The starting design is an antibody Fv set against a ChrB C-terminal domain-containing protein, with VH and VL each numbered sequentially. All structures and binding effects here are computer predictions, not measurements.

Target: MKWVTRERPKIDRIACPWLVMRFIDPAAEFLYVPRVEVMKVAEQTRAIPFDVPDVELGHHGDQCSFDAFIDKYQLNDPALLKLASIVRAADCNQLGLAPEAYGLLAISTGLSLNFANDHEMLGQGLIIYDALYAWCANMLAK

Starting design: VH: QVQLQQSGTELKKPGASVKISCKATGYTSTNSLFEWIKQRPGHGLEWIGEIDPSDGGTNYNENFKGKATFTANTSSNTVYMQLSSLTSEDSAVYYCARYSARRVTDYWGQGTLVTVSA VL: DIVMTQSQKFMSTSVGDRVSVTCKASQNIIGELAWYQEKPGQSPKTLIYSASNRYSGVPDRFTGSASGTDFTLTITNVQSEDLAEYFCQQLFSSPYTFGGGTKLEIK

VH lies against the target helix carrying Met39, Glu43 and Gln44 and the loop that follows. There, target Arg46 forms salt bridges with VH Glu35 and Glu50 and packs against VH Leu33, VH Tyr99 and VL Tyr96. VH Arg103 reaches target Ile48 and Glu56. VL Ile30 covers target Met1, Trp3 and Ile24, while VL Glu32 and Phe92 also touch Met1.

## Variant 1

Problem: Is the design a worse binder after VL Ile30→Gln?

Solution: Yes, it is predicted to bind far worse. In CDR-L1, Ile30 rests on the hydrophobic patch of target Met1, Trp3 and Ile24. With glutamine, no reliable binding pose emerges, perhaps because a polar amide suits that surface poorly. The starting design stays.

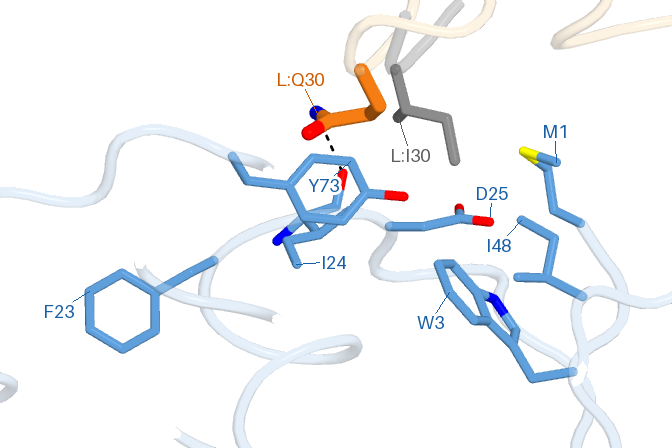
VL Ile30→Gln near target Met1, Trp3 and Ile24, with the old side chain gray, the new one orange and the target blue. Only one of the repeated predictions is pictured each time, with dashes for its possible hydrogen bonds; the text follows the consensus of the predictions, so the two can differ.

## Variant 2

Problem: Do VH Asn31→Ser and VH Tyr99→Trp together improve or worsen binding?

Solution: They improve predicted binding. Either residue at position 31, in CDR-H1, only grazes target Lys40, Glu43 and Gln44. In CDR-H3, Tyr99 packs against target Arg46, whereas the larger tryptophan also reaches Glu43. VH Arg103 gains hydrogen bonds to the backbone of target Arg46 and Ala47. This variant cannot divide the credit, and both edits are carried forward.

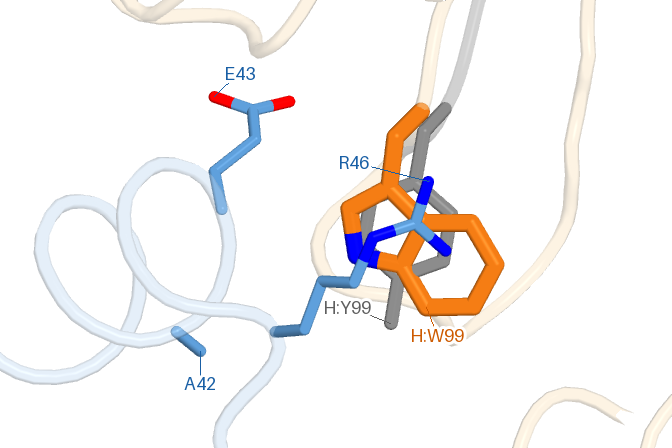
VH Tyr99→Trp beside target Ala42, Glu43 and Arg46.

## Variant 3

Problem: Does VH Ser32→Pro damage the interface?

Solution: No, predicted binding holds. Ser32 in CDR-H1 packs against target Glu43, while proline only brushes it, so this contact seems to matter little. Serine stays.

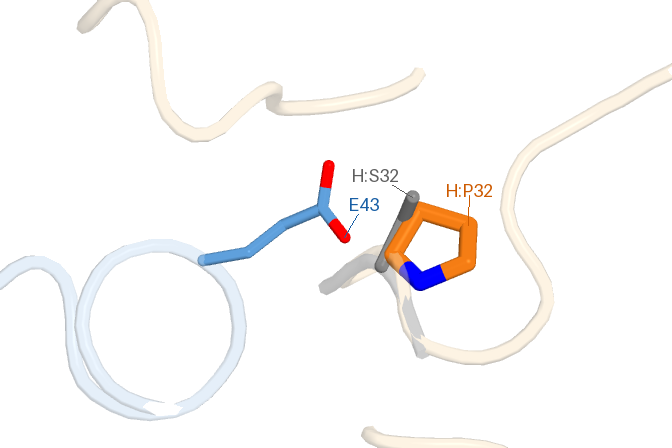
VH Ser32→Pro beside target Glu43.

## Variant 4

Problem: Summarise the binding consequence of VH Asp52→Phe with VL Phe92→Leu.

Solution: Predicted binding is reduced. In CDR-H2, Phe52 presses against target Gln44, which aspartate only skimmed. In CDR-L3, Leu92 packs against target Met1, replacing faint contacts with Met1 and Asp25, and VL Ile30 gains contact with both.

However, Gln44 loses its packing with VH Leu33 and its hydrogen bond with VH Ser54. The bulky ring may disturb this polar site, though either edit could be responsible. Neither is kept.

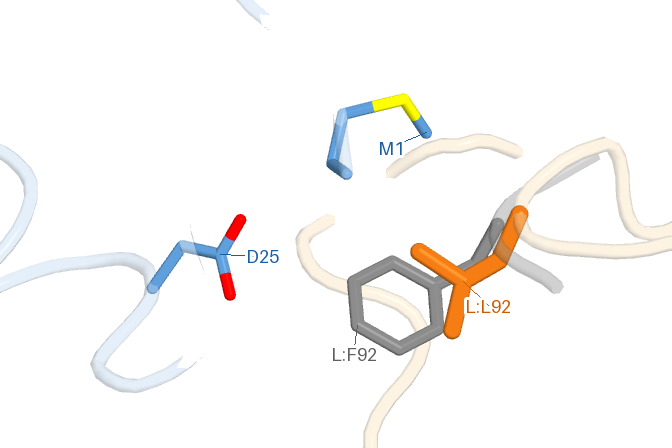
VL Phe92→Leu near target Met1 and Asp25.

## Variant 5

Problem: Assess whether VL Gly31→Leu damages binding.

Solution: It doesn't; predicted binding improves. Glycine, lacking a side chain, makes no lasting target contact. Leucine reaches from CDR-L1 to the helical target residues Lys72 and Tyr73, and neighbouring VL Ile30 gains packing against target Met1. Covering the tyrosine ring and the lysine's hydrocarbon stem plausibly explains the gain. This becomes the best design so far.

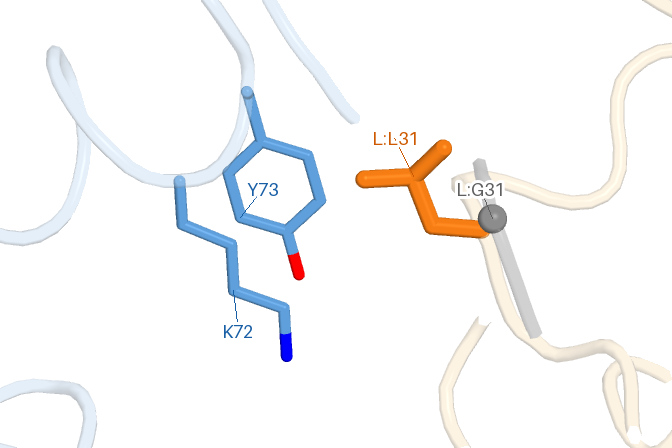
VL Gly31→Leu beside target Lys72 and Tyr73.

## Variant 6

Problem: How do VH Arg102→Leu and VL Phe92→Tyr affect recognition of the target?

Solution: Predicted recognition is essentially unchanged. Neither residue at position 102, in CDR-H3, engages the target steadily. Tyr92 keeps phenylalanine's contact with target Met1 and adds packing and a hydrogen bond with Asp25, yet the pair brings no net benefit. Neither edit is adopted.

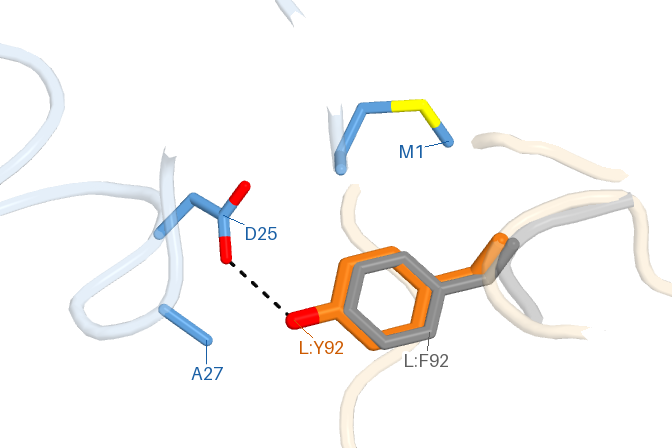
VL Phe92→Tyr near target Met1, Asp25 and Ala27.

## Variant 7

Problem: Does VH Ser54→Gly give a worse binder than the best design so far?

Solution: No, it is expected to bind about the same. By now Ser54 in CDR-H2 only grazes target Gln44, so glycine, with no stable contact, probably gives up little. Serine remains.

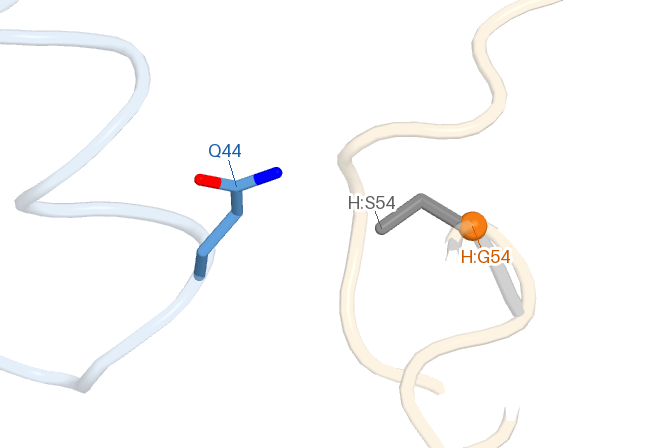
VH Ser54→Gly near target Gln44.

## Variant 8

Problem: Do VL Tyr55→Gln and VL Phe92→Tyr improve or worsen binding?

Solution: Neither; the prediction looks neutral. Position 55 in CDR-L2 has no steady target contact before or after. Tyr92 again packs against target Met1 and hydrogen-bonds to Asp25, and VH Asp52 gains a hydrogen bond to target Gln44. The extra bonds bring no evident advantage, and both edits are dropped.

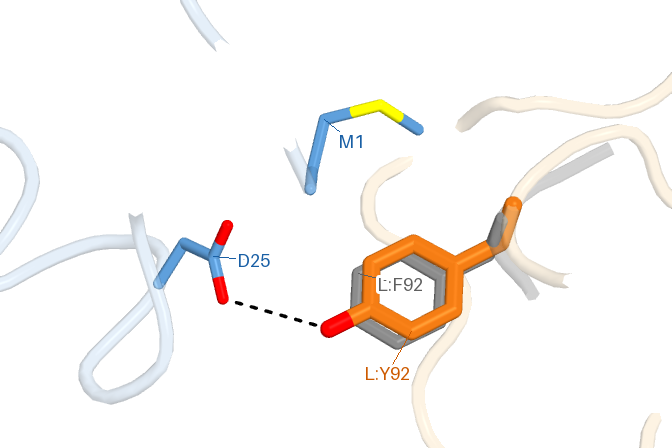
VL Phe92→Tyr beside target Met1 and Asp25.

## Variant 9

Problem: Does VL Phe92→Tyr alone damage the interface?

Solution: No, binding likely holds in the model. The ring still meets target Met1, now with packing and a hydrogen bond to Asp25. That bond may merely replace those the hydroxyl and carboxylate would make with water. Phenylalanine stays.

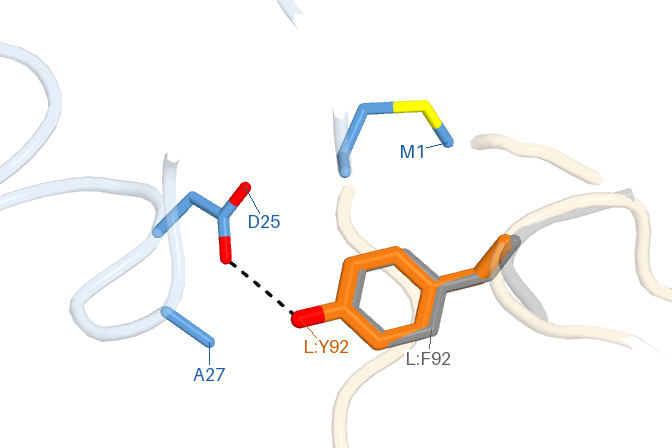
VL Phe92→Tyr with target Met1, Asp25 and Ala27.

## Variant 10

Problem: Summarise the binding consequence of VH Val104→Gly.

Solution: Computed binding is reduced. Neither residue holds a contact with the target, but the CDR-H3 neighbours change theirs. VH Arg103 loses its hydrogen bonds to the backbone of target Arg46 and Ala47, and VH Ser31 loses packing with target Gln44.

New contacts, from VH Ala101 to target Glu43 and from VH Arg102 to target Met39 and Asp54, do not compensate. Valine may brace a loop shape that flexible glycine relaxes, and it is retained.

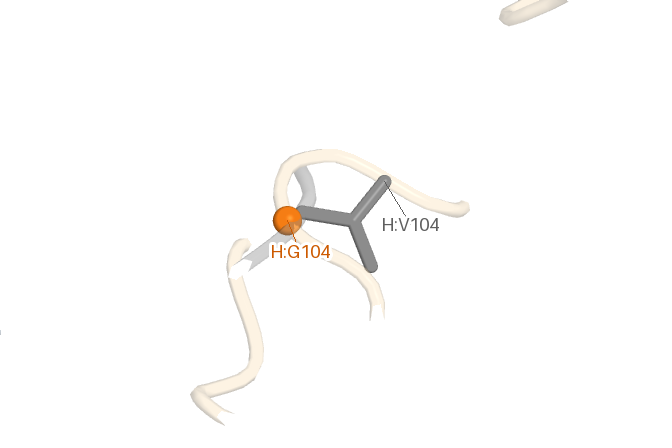
VH Val104→Gly, with no target residue close enough to draw.

## Variant 11

Problem: Assess whether VH Trp99→Tyr damages binding.

Solution: It does; predicted binding suffers. Both rings pack against target Arg46, but with tyrosine VH Arg103 loses its hydrogen bond to the backbone of target Ala47. This reversal isolates position 99 and suggests that tryptophan contributed to variant 2's gain, perhaps by helping to position the loop. Tryptophan stays.

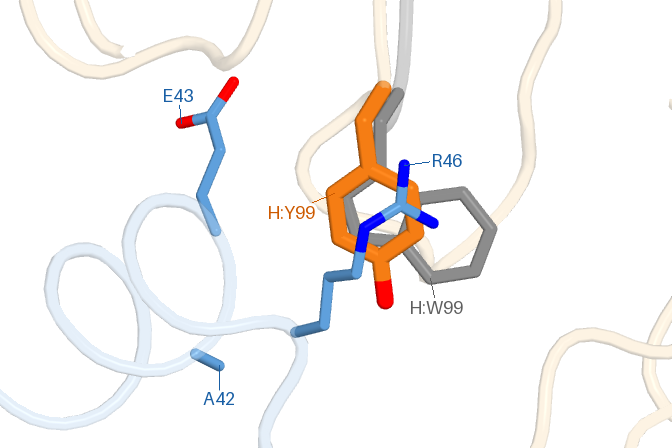
VH Trp99→Tyr beside target Ala42, Glu43 and Arg46.

## Variant 12

Problem: With VL Leu31 now present, how does VH Ser32→Pro affect recognition?

Solution: Modelled recognition is much the same. Here serine hydrogen-bonds to target Glu43, while proline has no hydroxyl and makes only glancing contact. The bond appears dispensable, but proline offers no gain and is not adopted.

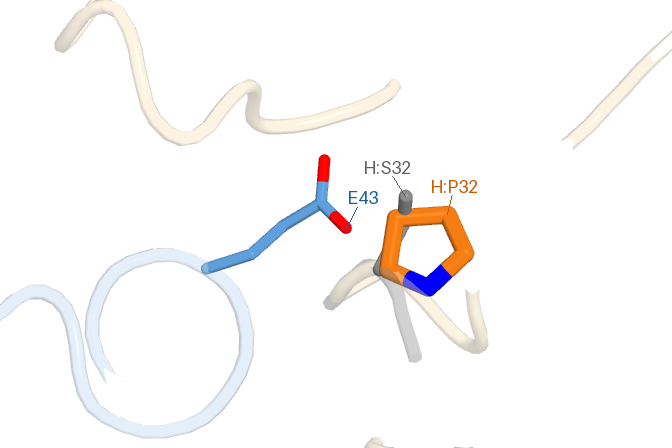
VH Ser32→Pro next to target Glu43.

## Variant 13

Problem: Is the design a worse binder after VH Ser31→Leu and VL Ile30→Ala?

Solution: Yes, it is predicted to bind worse. VH Ser31 hydrogen-bonds to target Glu43 and packs against Gln44, whereas leucine only brushes them. VL Ala30 gives up isoleucine's packing against target Met1, Trp3 and Ile24, merely grazing Met1, Ile24 and Tyr73.

VL Asn28 gains a hydrogen bond to the backbone of target Ile24, and VL Phe92 gains contact with target Asp25, without making up the loss. Weaker hydrophobic cover would fit variant 1, but either edit could be the cause. Both are discarded.

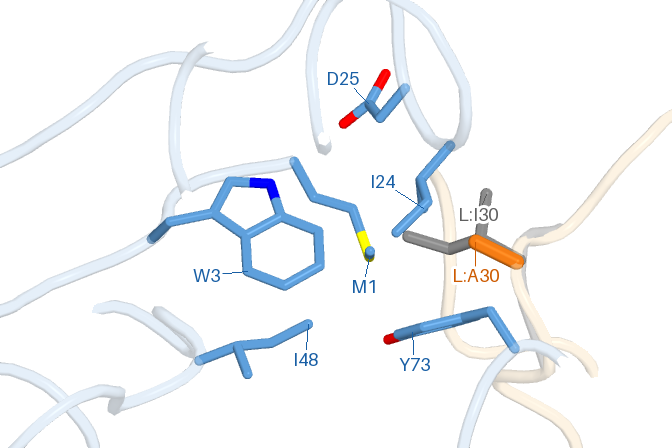
VL Ile30→Ala near target Met1, Trp3, Ile24 and Tyr73.

## Variant 14

Problem: Does VL Ser52→Thr improve or worsen binding?

Solution: Neither; it is predicted to be neutral. This CDR-L2 position makes no persistent target contact with either side chain. VH Ser31 loses packing with target Gln44, at no apparent cost. Serine stays.

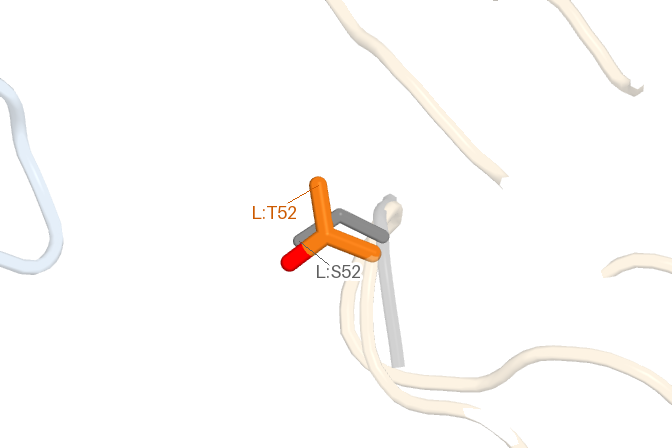
VL Ser52→Thr, with no target residue near enough to show.

## What the target wants

The best design overall is variant 5, carrying VH Asn31→Ser, VH Tyr99→Trp and VL Gly31→Leu. It is predicted to bind far better than the starting design, with a confidently modelled interface.

Final design: VH: QVQLQQSGTELKKPGASVKISCKATGYTSTSSLFEWIKQRPGHGLEWIGEIDPSDGGTNYNENFKGKATFTANTSSNTVYMQLSSLTSEDSAVYYCARWSARRVTDYWGQGTLVTVSA VL: DIVMTQSQKFMSTSVGDRVSVTCKASQNIILELAWYQEKPGQSPKTLIYSASNRYSGVPDRFTGSASGTDFTLTITNVQSEDLAEYFCQQLFSSPYTFGGGTKLEIK

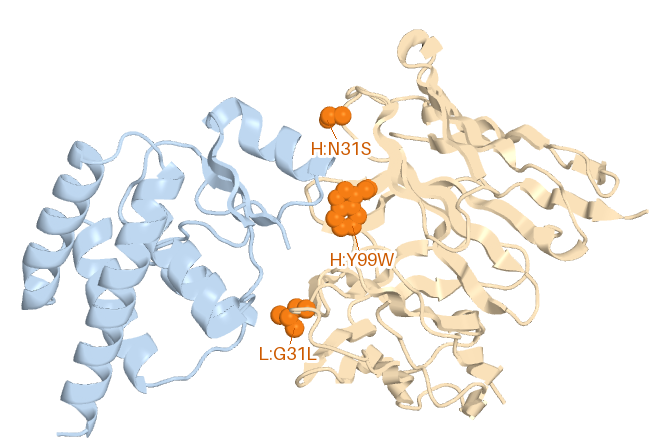
The final complex, with the target pale blue, the binder pale orange and side chains that differ from the start as orange spheres.

The predictions favor sizeable hydrophobic side chains in CDR-L1: VL Ile30 against target Met1, Trp3 and Ile24, and VL Leu31 against target Lys72 and Tyr73. Beside target Arg46, they favor tryptophan over tyrosine at VH 99, and valine over glycine at VH 104, which appears to support VH Arg103's bonds to the target backbone. VH Glu35 and Glu50 supply Arg46's countercharge in the final model, though neither was varied.

The edges seem more forgiving: VH 32 accepts proline, VH 54 glycine and VL 92 tyrosine, and an added hydrogen bond to target Asp25 brings no predicted gain. The clearest changes to avoid are polar glutamine at VL 30 and glycine at VH 104. Alanine at VL 30, leucine at VH 31 or VL 92, and phenylalanine at VH 52 are suspect only as members of pairs that fared worse.